Biochemist: A cysteine sits in a strand at this site, beside a short loop. What protein is it in, and what is the binder?

Structural biologist: The target is a LytTR family DNA-binding domain-containing protein from Imperialibacter, possibly just one domain of it. The binder is a nanobody, numbered sequentially along its chain. All structures and outcomes here are computed predictions of the interface, not measurements.

Biochemist: The target sequence is: MDNFIFVKTGKSFVKIDSNDLVVIKGLGNYVQLQTTDCQKHTVYKSLKGVIEKLPDDFMRVHNSYIVNIRHIDKVEDNHVFIAGEKISVSSNYRQCLLERIEQHQL

The starting nanobody is: QVQLQESGGGLVQAGGSLRLSCAASGNTSSIYAMGWYRQAPGKEREFVAAINRDGRTYYADSVKGRFTISRDNAKNTVYLQMNSLKPEDTAVYYCASSWGDYWGQGTQVTVSS

Modelled complex:
Amino acid sequence: MDNFIFVKTGKSFVKIDSNDLVVIKGLGNYVQLQTTDCQKHTVYKSLKGVIEKLPDDFMRVHNSYIVNIRHIDKVEDNHVFIAGEKISVSSNYRQCLLERIEQHQL
Amino acid sequence: QVQLQESGGGLVQAGGSLRLSCAASGNTSSIYAMGWYRQAPGKEREFVAAINRDGRTYYADSVKGRFTISRDNAKNTVYLQMNSLKPEDTAVYYCASSWGDYWGQGTQVTVSS
């Protein structure tokens, strides 16, 4: 579990702090990393492959989405609201998400 | 649905300053971040600066120390203060919302030597 990752862009490696990752979208054989600086990075990796490199603040909520819990605005009616997006939580991820929410519940 | 409107572009001498504005309207509560991109003729659009809803700012290396991005949340408006302008800064400047979901029409900035 890393607090940072490197992504290759052209001939360079860009360092990304995990706290700066907001949403990761699956796009066929690629994932798109959406960062706090309004930029996005496309990487040839699966969502499963990416989440294994990230701290436990990252949760899969849909076959096509990983979210950073630190950036979730609210969860309501099996939807995650994050950074202006409303993401439906697939049934197979709902229990895991609820358990994680309960760990942080006052 | 979000609409973005840029203003403040123009012609300026090298070493001068300009201030660009980007006003957002529509469903502005869905905007996580706003930023500026620019495109010179024959080149790809490149990132210039962004400010997210937490107030953190980000700059391309080519503009650090010369450009400052700021926001007025009450007006849903983002500003780009451009100082010490160089001919290389000549481009159409585009305002964009979170990860390119919405784009403005662009405003021309021309820096004469």

What do Tyr32Ile in CDR1 and Ser98Asn in CDR3 do?

Structural biologist: Predicted binding is stronger, and this becomes the working design. Ile32 keeps the tyrosine's contacts with target Thr36 and Ala83 and adds Val22, a good match for a branched hydrocarbon. Ser98 only grazes target Cys38, whereas Asn98 pairs backbones with it and hydrogen-bonds to the Ala83 backbone. Either replacement could be responsible.

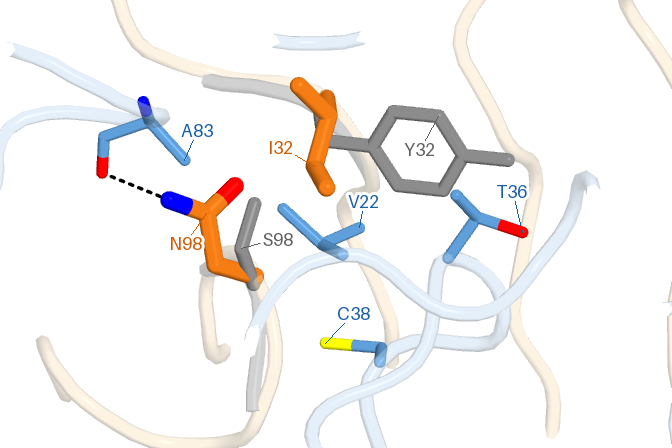
Tyr32Ile and Ser98Asn near target Val22, Thr36, Cys38 and Ala83, with the old binder laid onto the new pose, old side chains gray, new ones orange and target residues blue. Here and below, any dashes link polar atoms that lie close in one sampled model; some don't hold up in repeat predictions, and the text doesn't count them.

Biochemist: How about Ala33Gly in CDR1 with Asn98Leu?

Structural biologist: Predicted binding is much weaker, with no reliable pose. Glycine removes the methyl group resting on target Thr36 and Cys38, and leucine has no side-chain amide for hydrogen bonding. Both are plausible costs.

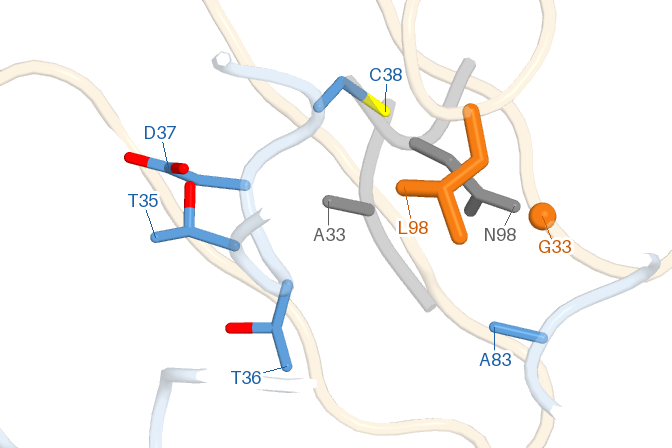
Asn98Leu and Ala33Gly near target Thr36, Cys38 and Ala83.

Biochemist: And Ser97Asp with Gly100Pro, both in CDR3?

Structural biologist: The pair strengthens predicted binding and joins the working design. Position 97 only brushes target Cys38, before and after. Pro100 gains a backbone hydrogen bond to target Lys40, and binder Asp101 is no longer close to the like-charged target Glu85. Proline may also stiffen the loop usefully.

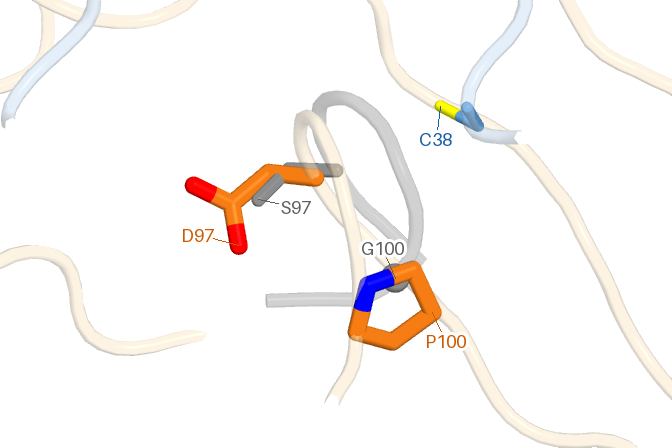
Gly100Pro and Ser97Asp near target Cys38.

Biochemist: What follows from Ser30Thr and Ala33Pro in CDR1?

Structural biologist: Much weaker predicted binding, and the placement is uncertain. Ser30 hardly meets target Ala83 and Gly84, while Ala33 lies against Asp37. Proline might distort the backbone there, but the threonine can't be excluded.

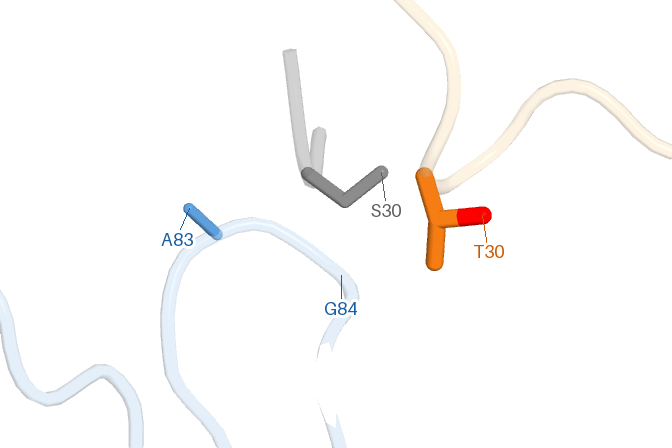
Ser30Thr near target Ala83 and Gly84, laid onto the earlier design's pose.

Biochemist: Take Arg56Lys and Tyr58Glu in CDR2.

Structural biologist: Binding is predicted to be far weaker, without a trustworthy pose. In the working design, Arg56 forms a salt bridge with target Asp20 and Tyr58 rests on Asp37. Lysine keeps the charge with less reach, and glutamate would probably be repelled by this acidic patch.

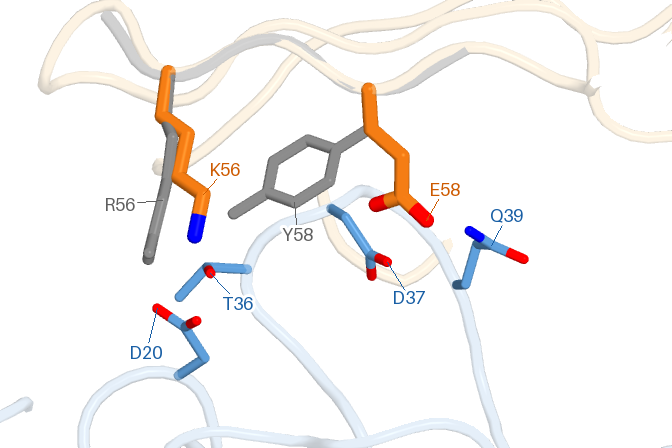
Tyr58Glu and Arg56Lys near target Asp20 and Asp37, laid onto the earlier design's pose.

Biochemist: What about Ser30Arg with Asn52Arg in CDR2?

Structural biologist: Predicted binding weakens sharply, and no dependable pose emerges. Both original residues make only glancing contact, Asn52 with target Thr36. Long charged side chains may not fit, though the contacts don't establish that.

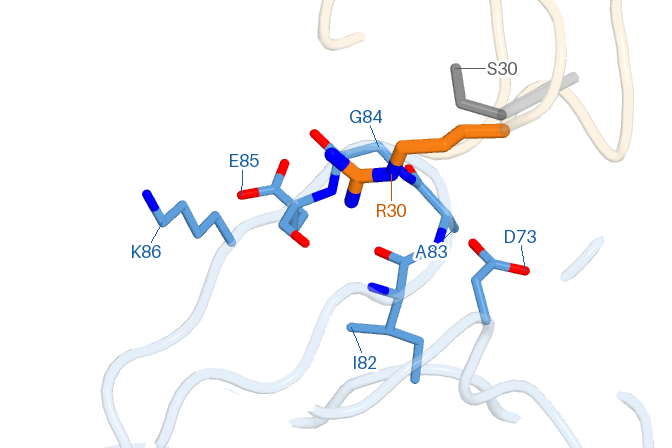
Ser30Arg near target Asp73, Gly84 and Glu85, laid onto the earlier design's pose.

Biochemist: And Ser30Lys with Asp97Asn?

Structural biologist: Predicted binding is essentially unchanged, so the working design stays. Lys30 settles against target Gly84, and Asn97 still only skims Cys38. Binder Asn52 and Tyr58 gain hydrogen bonds to target Thr36 and Asp20, while those to Ala83 and Lys40 from Asn98 and Pro100 disappear. Gains and losses may cancel.

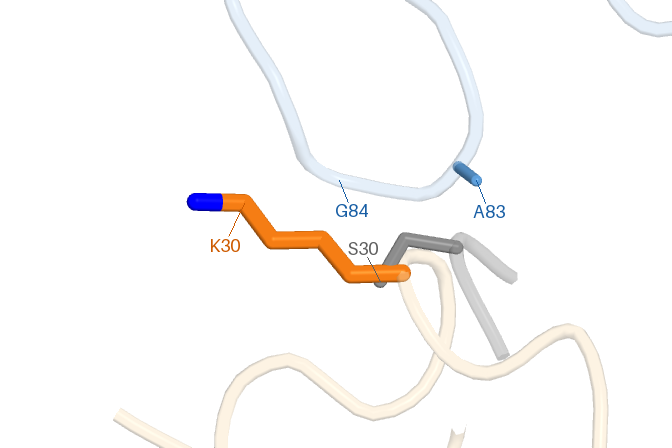
Ser30Lys near target Ala83 and Gly84.

Biochemist: How do Ile32Asn and Ala33Thr fare?

Structural biologist: They make predicted binding much weaker and leave the pose in doubt. Asparagine puts a polar group where isoleucine covers target Val22, Thr36 and Ala83. Threonine adds a branch beside Asp37, where room may be limited.

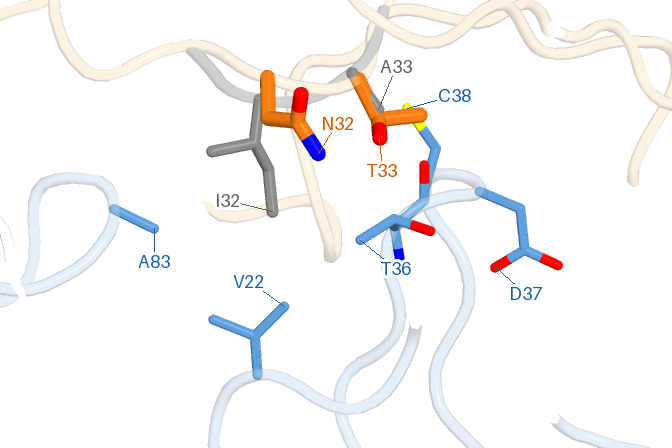
Ile32Asn and Ala33Thr near target Val22, Asp37 and Ala83, laid onto the earlier design's pose.

Biochemist: What happens with Tyr58Lys and, in CDR3, Ala96Val?

Structural biologist: Predicted binding is stronger, and both are carried forward. Lys58 lies against target Asp37 as the tyrosine does, but adds a salt bridge. Val96 presses on target Cys38, which alanine scarcely reaches. Complementary charge and fuller packing seem to outweigh the loss of Pro100's hydrogen bond and the return of binder Asp101 to target Glu85.

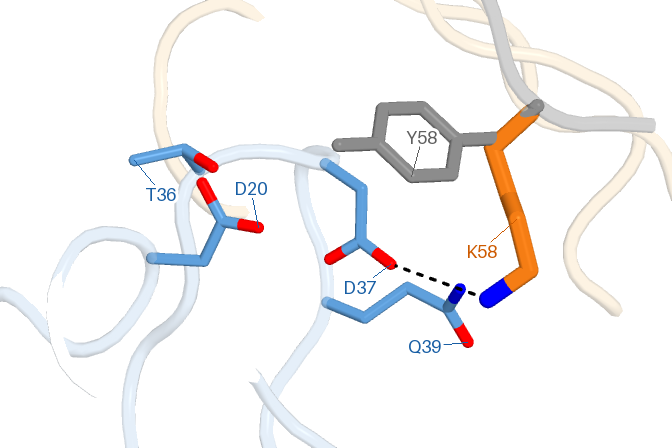
Tyr58Lys near target Asp20, Thr36, Asp37 and Gln39.

Biochemist: Suppose the tyrosines return, with Ile32Tyr and Lys58Tyr.

Structural biologist: Predicted binding becomes much weaker. Tyr32 keeps target Val22 and Ala83, adds Thr36 and hydrogen-bonds to His71. Tyr58 hydrogen-bonds to Thr36 but gives up the salt bridge with Asp37. That loss may matter, and extra contacts clearly don't guarantee a better prediction.

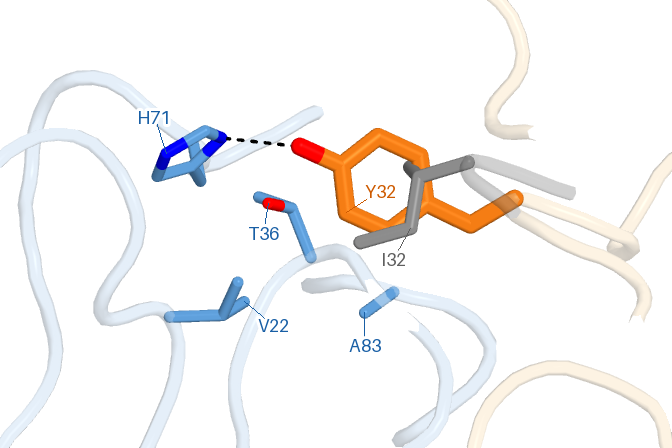
Ile32Tyr near target Val22, Thr36, His71 and Ala83.

Biochemist: What of Asn98Ser with Pro100Arg?

Structural biologist: The predictions show far weaker binding. Ser98 loses the hydrogen bond to the target Ala83 backbone, and Arg100 finds no lasting contact where proline leans on Lys40. Between them, binder Trp99 loses its hold on target Thr35, Cys38 and Lys40, though it gains Val23. The flanking residues probably help position that ring.

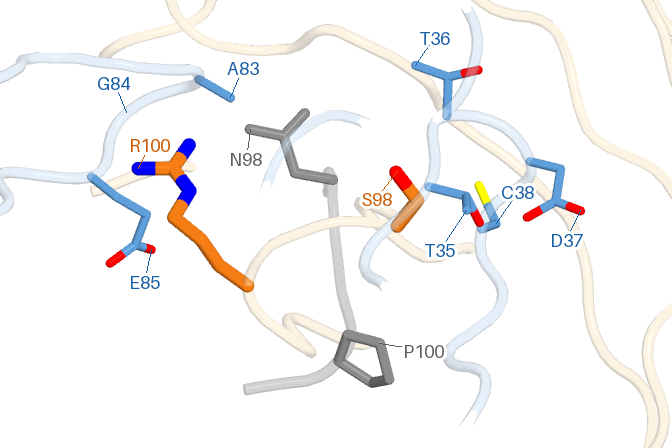
Asn98Ser and Pro100Arg near target Thr35, Cys38 and Ala83.

Biochemist: And Gly35Lys in CDR1 with Asp101Gln in CDR3?

Structural biologist: Predicted binding is much weaker, with no convincing pose. Binder Gly35 sits at the edge of target Cys38, where lysine may crowd the interface. Glutamine removes Asp101's like-charge clash with target Glu85, but also its salt bridge with Lys40.

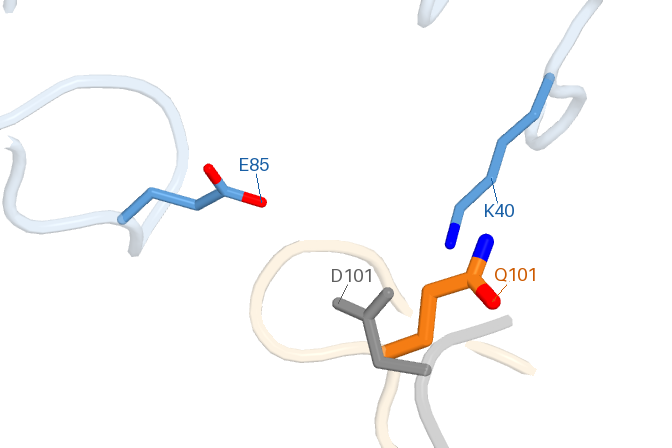
Asp101Gln near target Lys40 and Glu85, laid onto the earlier design's pose.

Biochemist: How about Ser30Asp with Trp99Tyr?

Structural biologist: This trial gives weaker predicted binding. Trp99 spreads across target Val22, Gln34, Cys38, Gln39, Lys40 and Ala83 and hydrogen-bonds to the Thr35 backbone. The smaller tyrosine lies only against Lys40 and Glu85. Asp30 reaches target Gly84 but approaches the like-charged Asp73, so both replacements could contribute.

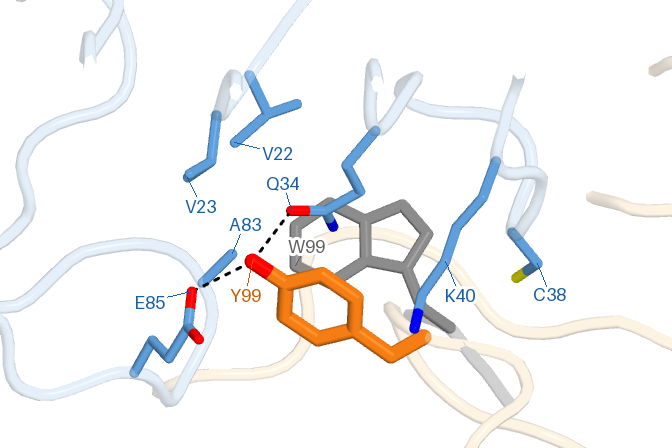
Trp99Tyr near target Val22, Gln34, Cys38, Lys40, Ala83 and Glu85.

Biochemist: What do Ser30Tyr and Ala33Met do?

Structural biologist: They greatly weaken predicted binding, and the pose is unresolved. Both add bulk where contact is light, at target Ala83 and Gly84 for position 30 and at Thr36 and Cys38 for position 33. Light contact need not mean spare room.

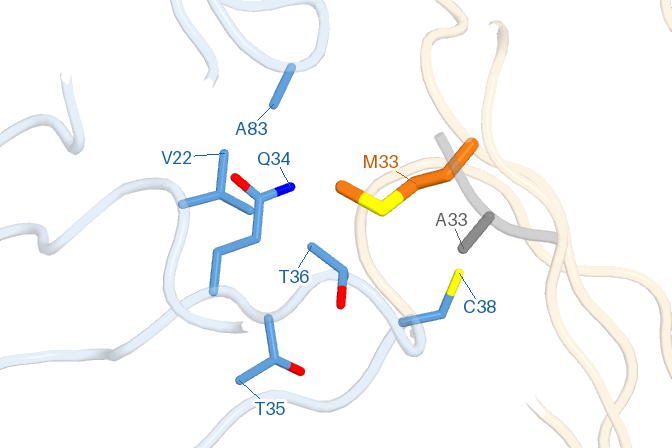
Ala33Met near target Thr35, Thr36 and Cys38.

Biochemist: And Ile32Leu with Arg56Ala?

Structural biologist: Much weaker binding is predicted. Leucine keeps the contacts with target Val22 and Ala83, but Ala56 cannot form the salt bridge to Asp20. Binder Trp99 also slips off target Cys38. The missing bridge is a suspect, though leucine's different shape could matter too.

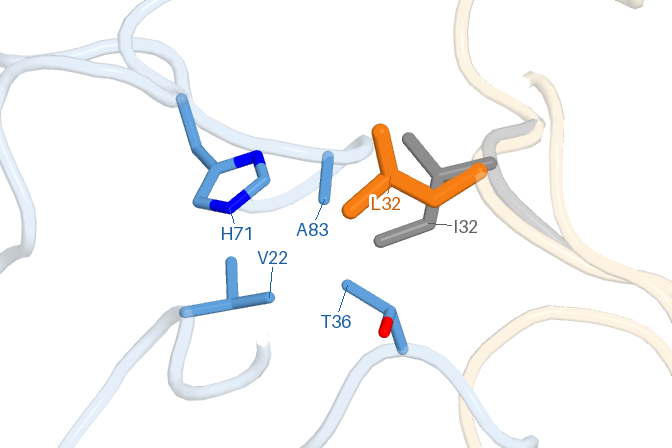
Ile32Leu near target Val22, Thr36, His71 and Ala83.

Biochemist: What comes of Ala33Tyr with Asp101Asn?

Structural biologist: Predicted binding is far weaker, and the nanobody can't be placed reliably. A large ring replaces the methyl beside target Thr36 and Cys38, and neutral asparagine can't form the salt bridge to Lys40. Smaller, larger and more rigid residues at 33 all accompany steep losses, always alongside another replacement.

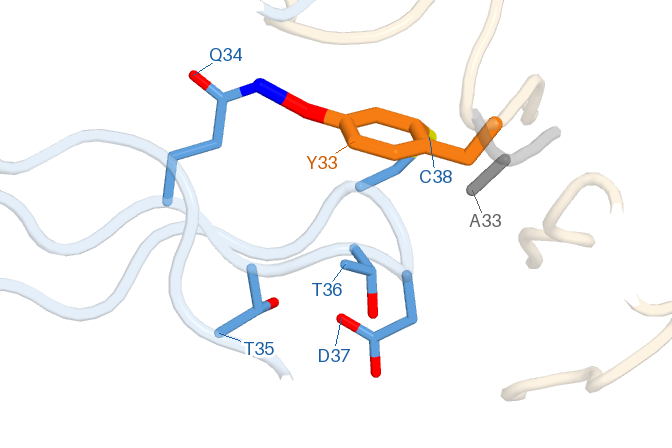
Ala33Tyr near target Thr36, Asp37 and Cys38.

Biochemist: Consider Ala50Leu and Lys58Gln in CDR2.

Structural biologist: Binding comes out much weaker in the predictions, with a doubtful pose. Ala50 fits against target Asp37 and Cys38, where leucine may be too large. Glutamine lacks the positive charge that pairs with Asp37.

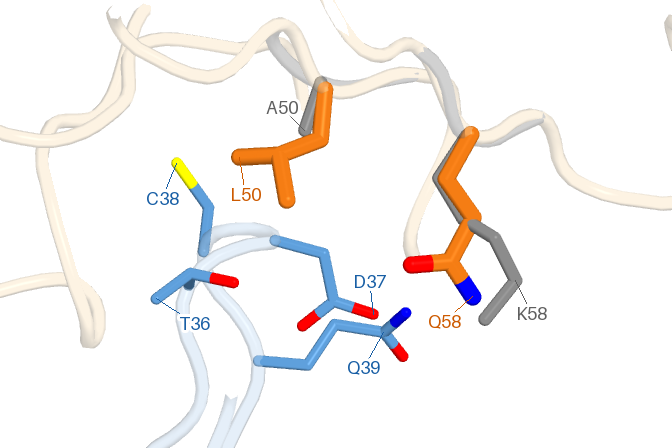
Ala50Leu and Lys58Gln near target Asp37 and Cys38, laid onto the earlier design's pose.

Biochemist: And Ser30Asn with Arg56Asp?

Structural biologist: Predicted binding is weaker. Asn30 rests on target Gly84 and binder Trp99 gains packing on Thr35, but Asp56 loses the bridge to Asp20 and finds no stable partner. Reversing the charge might seem worse than removing it, yet the drop is smaller than in the Arg56Ala trial, so that bridge probably doesn't explain everything there.

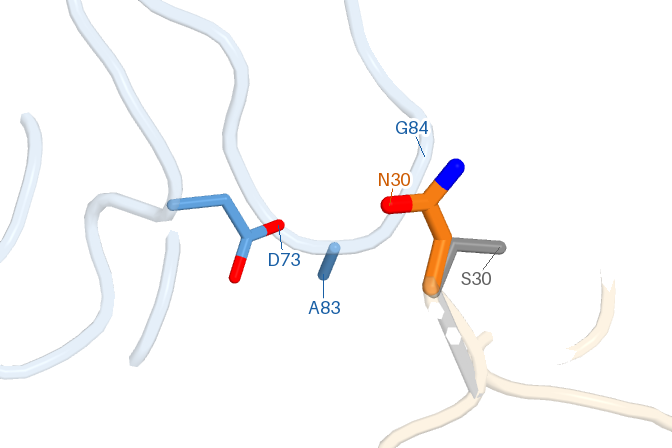
Ser30Asn near target Asp73, Ala83 and Gly84.

Biochemist: What about Ser30Arg with Gly35Tyr?

Structural biologist: Predicted binding is much weaker, again without a credible pose. Both replacements of binder Gly35 add bulk near target Cys38, which suggests crowding. Arginine at 30 also appears in another poorly placed variant, so the cause stays open.

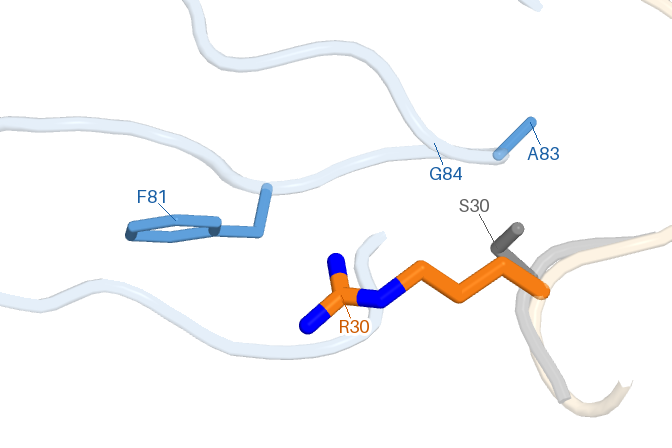
Ser30Arg near target Phe81, Ala83 and Gly84, laid onto the earlier design's pose.

Biochemist: Which design comes out best overall?

Structural biologist: The one carrying Tyr32Ile, Tyr58Lys, Ala96Val, Ser97Asp, Ser98Asn and Gly100Pro. Its predicted binding is much stronger than the starting nanobody's, with moderate confidence in the interface.

Its sequence is: QVQLQESGGGLVQAGGSLRLSCAASGNTSSIIAMGWYRQAPGKEREFVAAINRDGRTKYADSVKGRFTISRDNAKNTVYLQMNSLKPEDTAVYYCVDNWPDYWGQGTQVTVSS

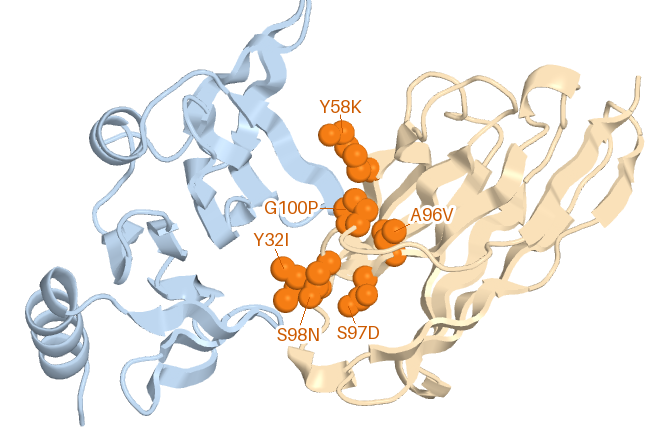
The whole final complex, with the target pale blue, the binder pale orange and side chains that differ from the start as orange spheres.

Biochemist: So what does this target want from a binder?

Structural biologist: The predictions favor a broad aromatic side chain, Trp99, across the target surface from Val22 to Lys40 and Ala83, flanked by a hydrogen-bonding Asn98 and a rigid Pro100. They favor compact hydrophobic residues, with Ile32 on target Val22 and Ala83 and Val96 on Cys38. In the binder's framework, Tyr37 hydrogen-bonds to the target Cys38 backbone and Phe47 rests on Gln39. The favored charges are complementary: binder Arg56, Lys58 and Asp101 opposite target Asp20, Asp37 and Lys40.

They disfavor losing those charges, shrinking Trp99, replacing binder Ala33, or adding bulk at binder Gly35 and Ala50. No trial changing Ser30 brings a predicted gain. Every trial pairs its replacements, so each single-position preference remains an inference.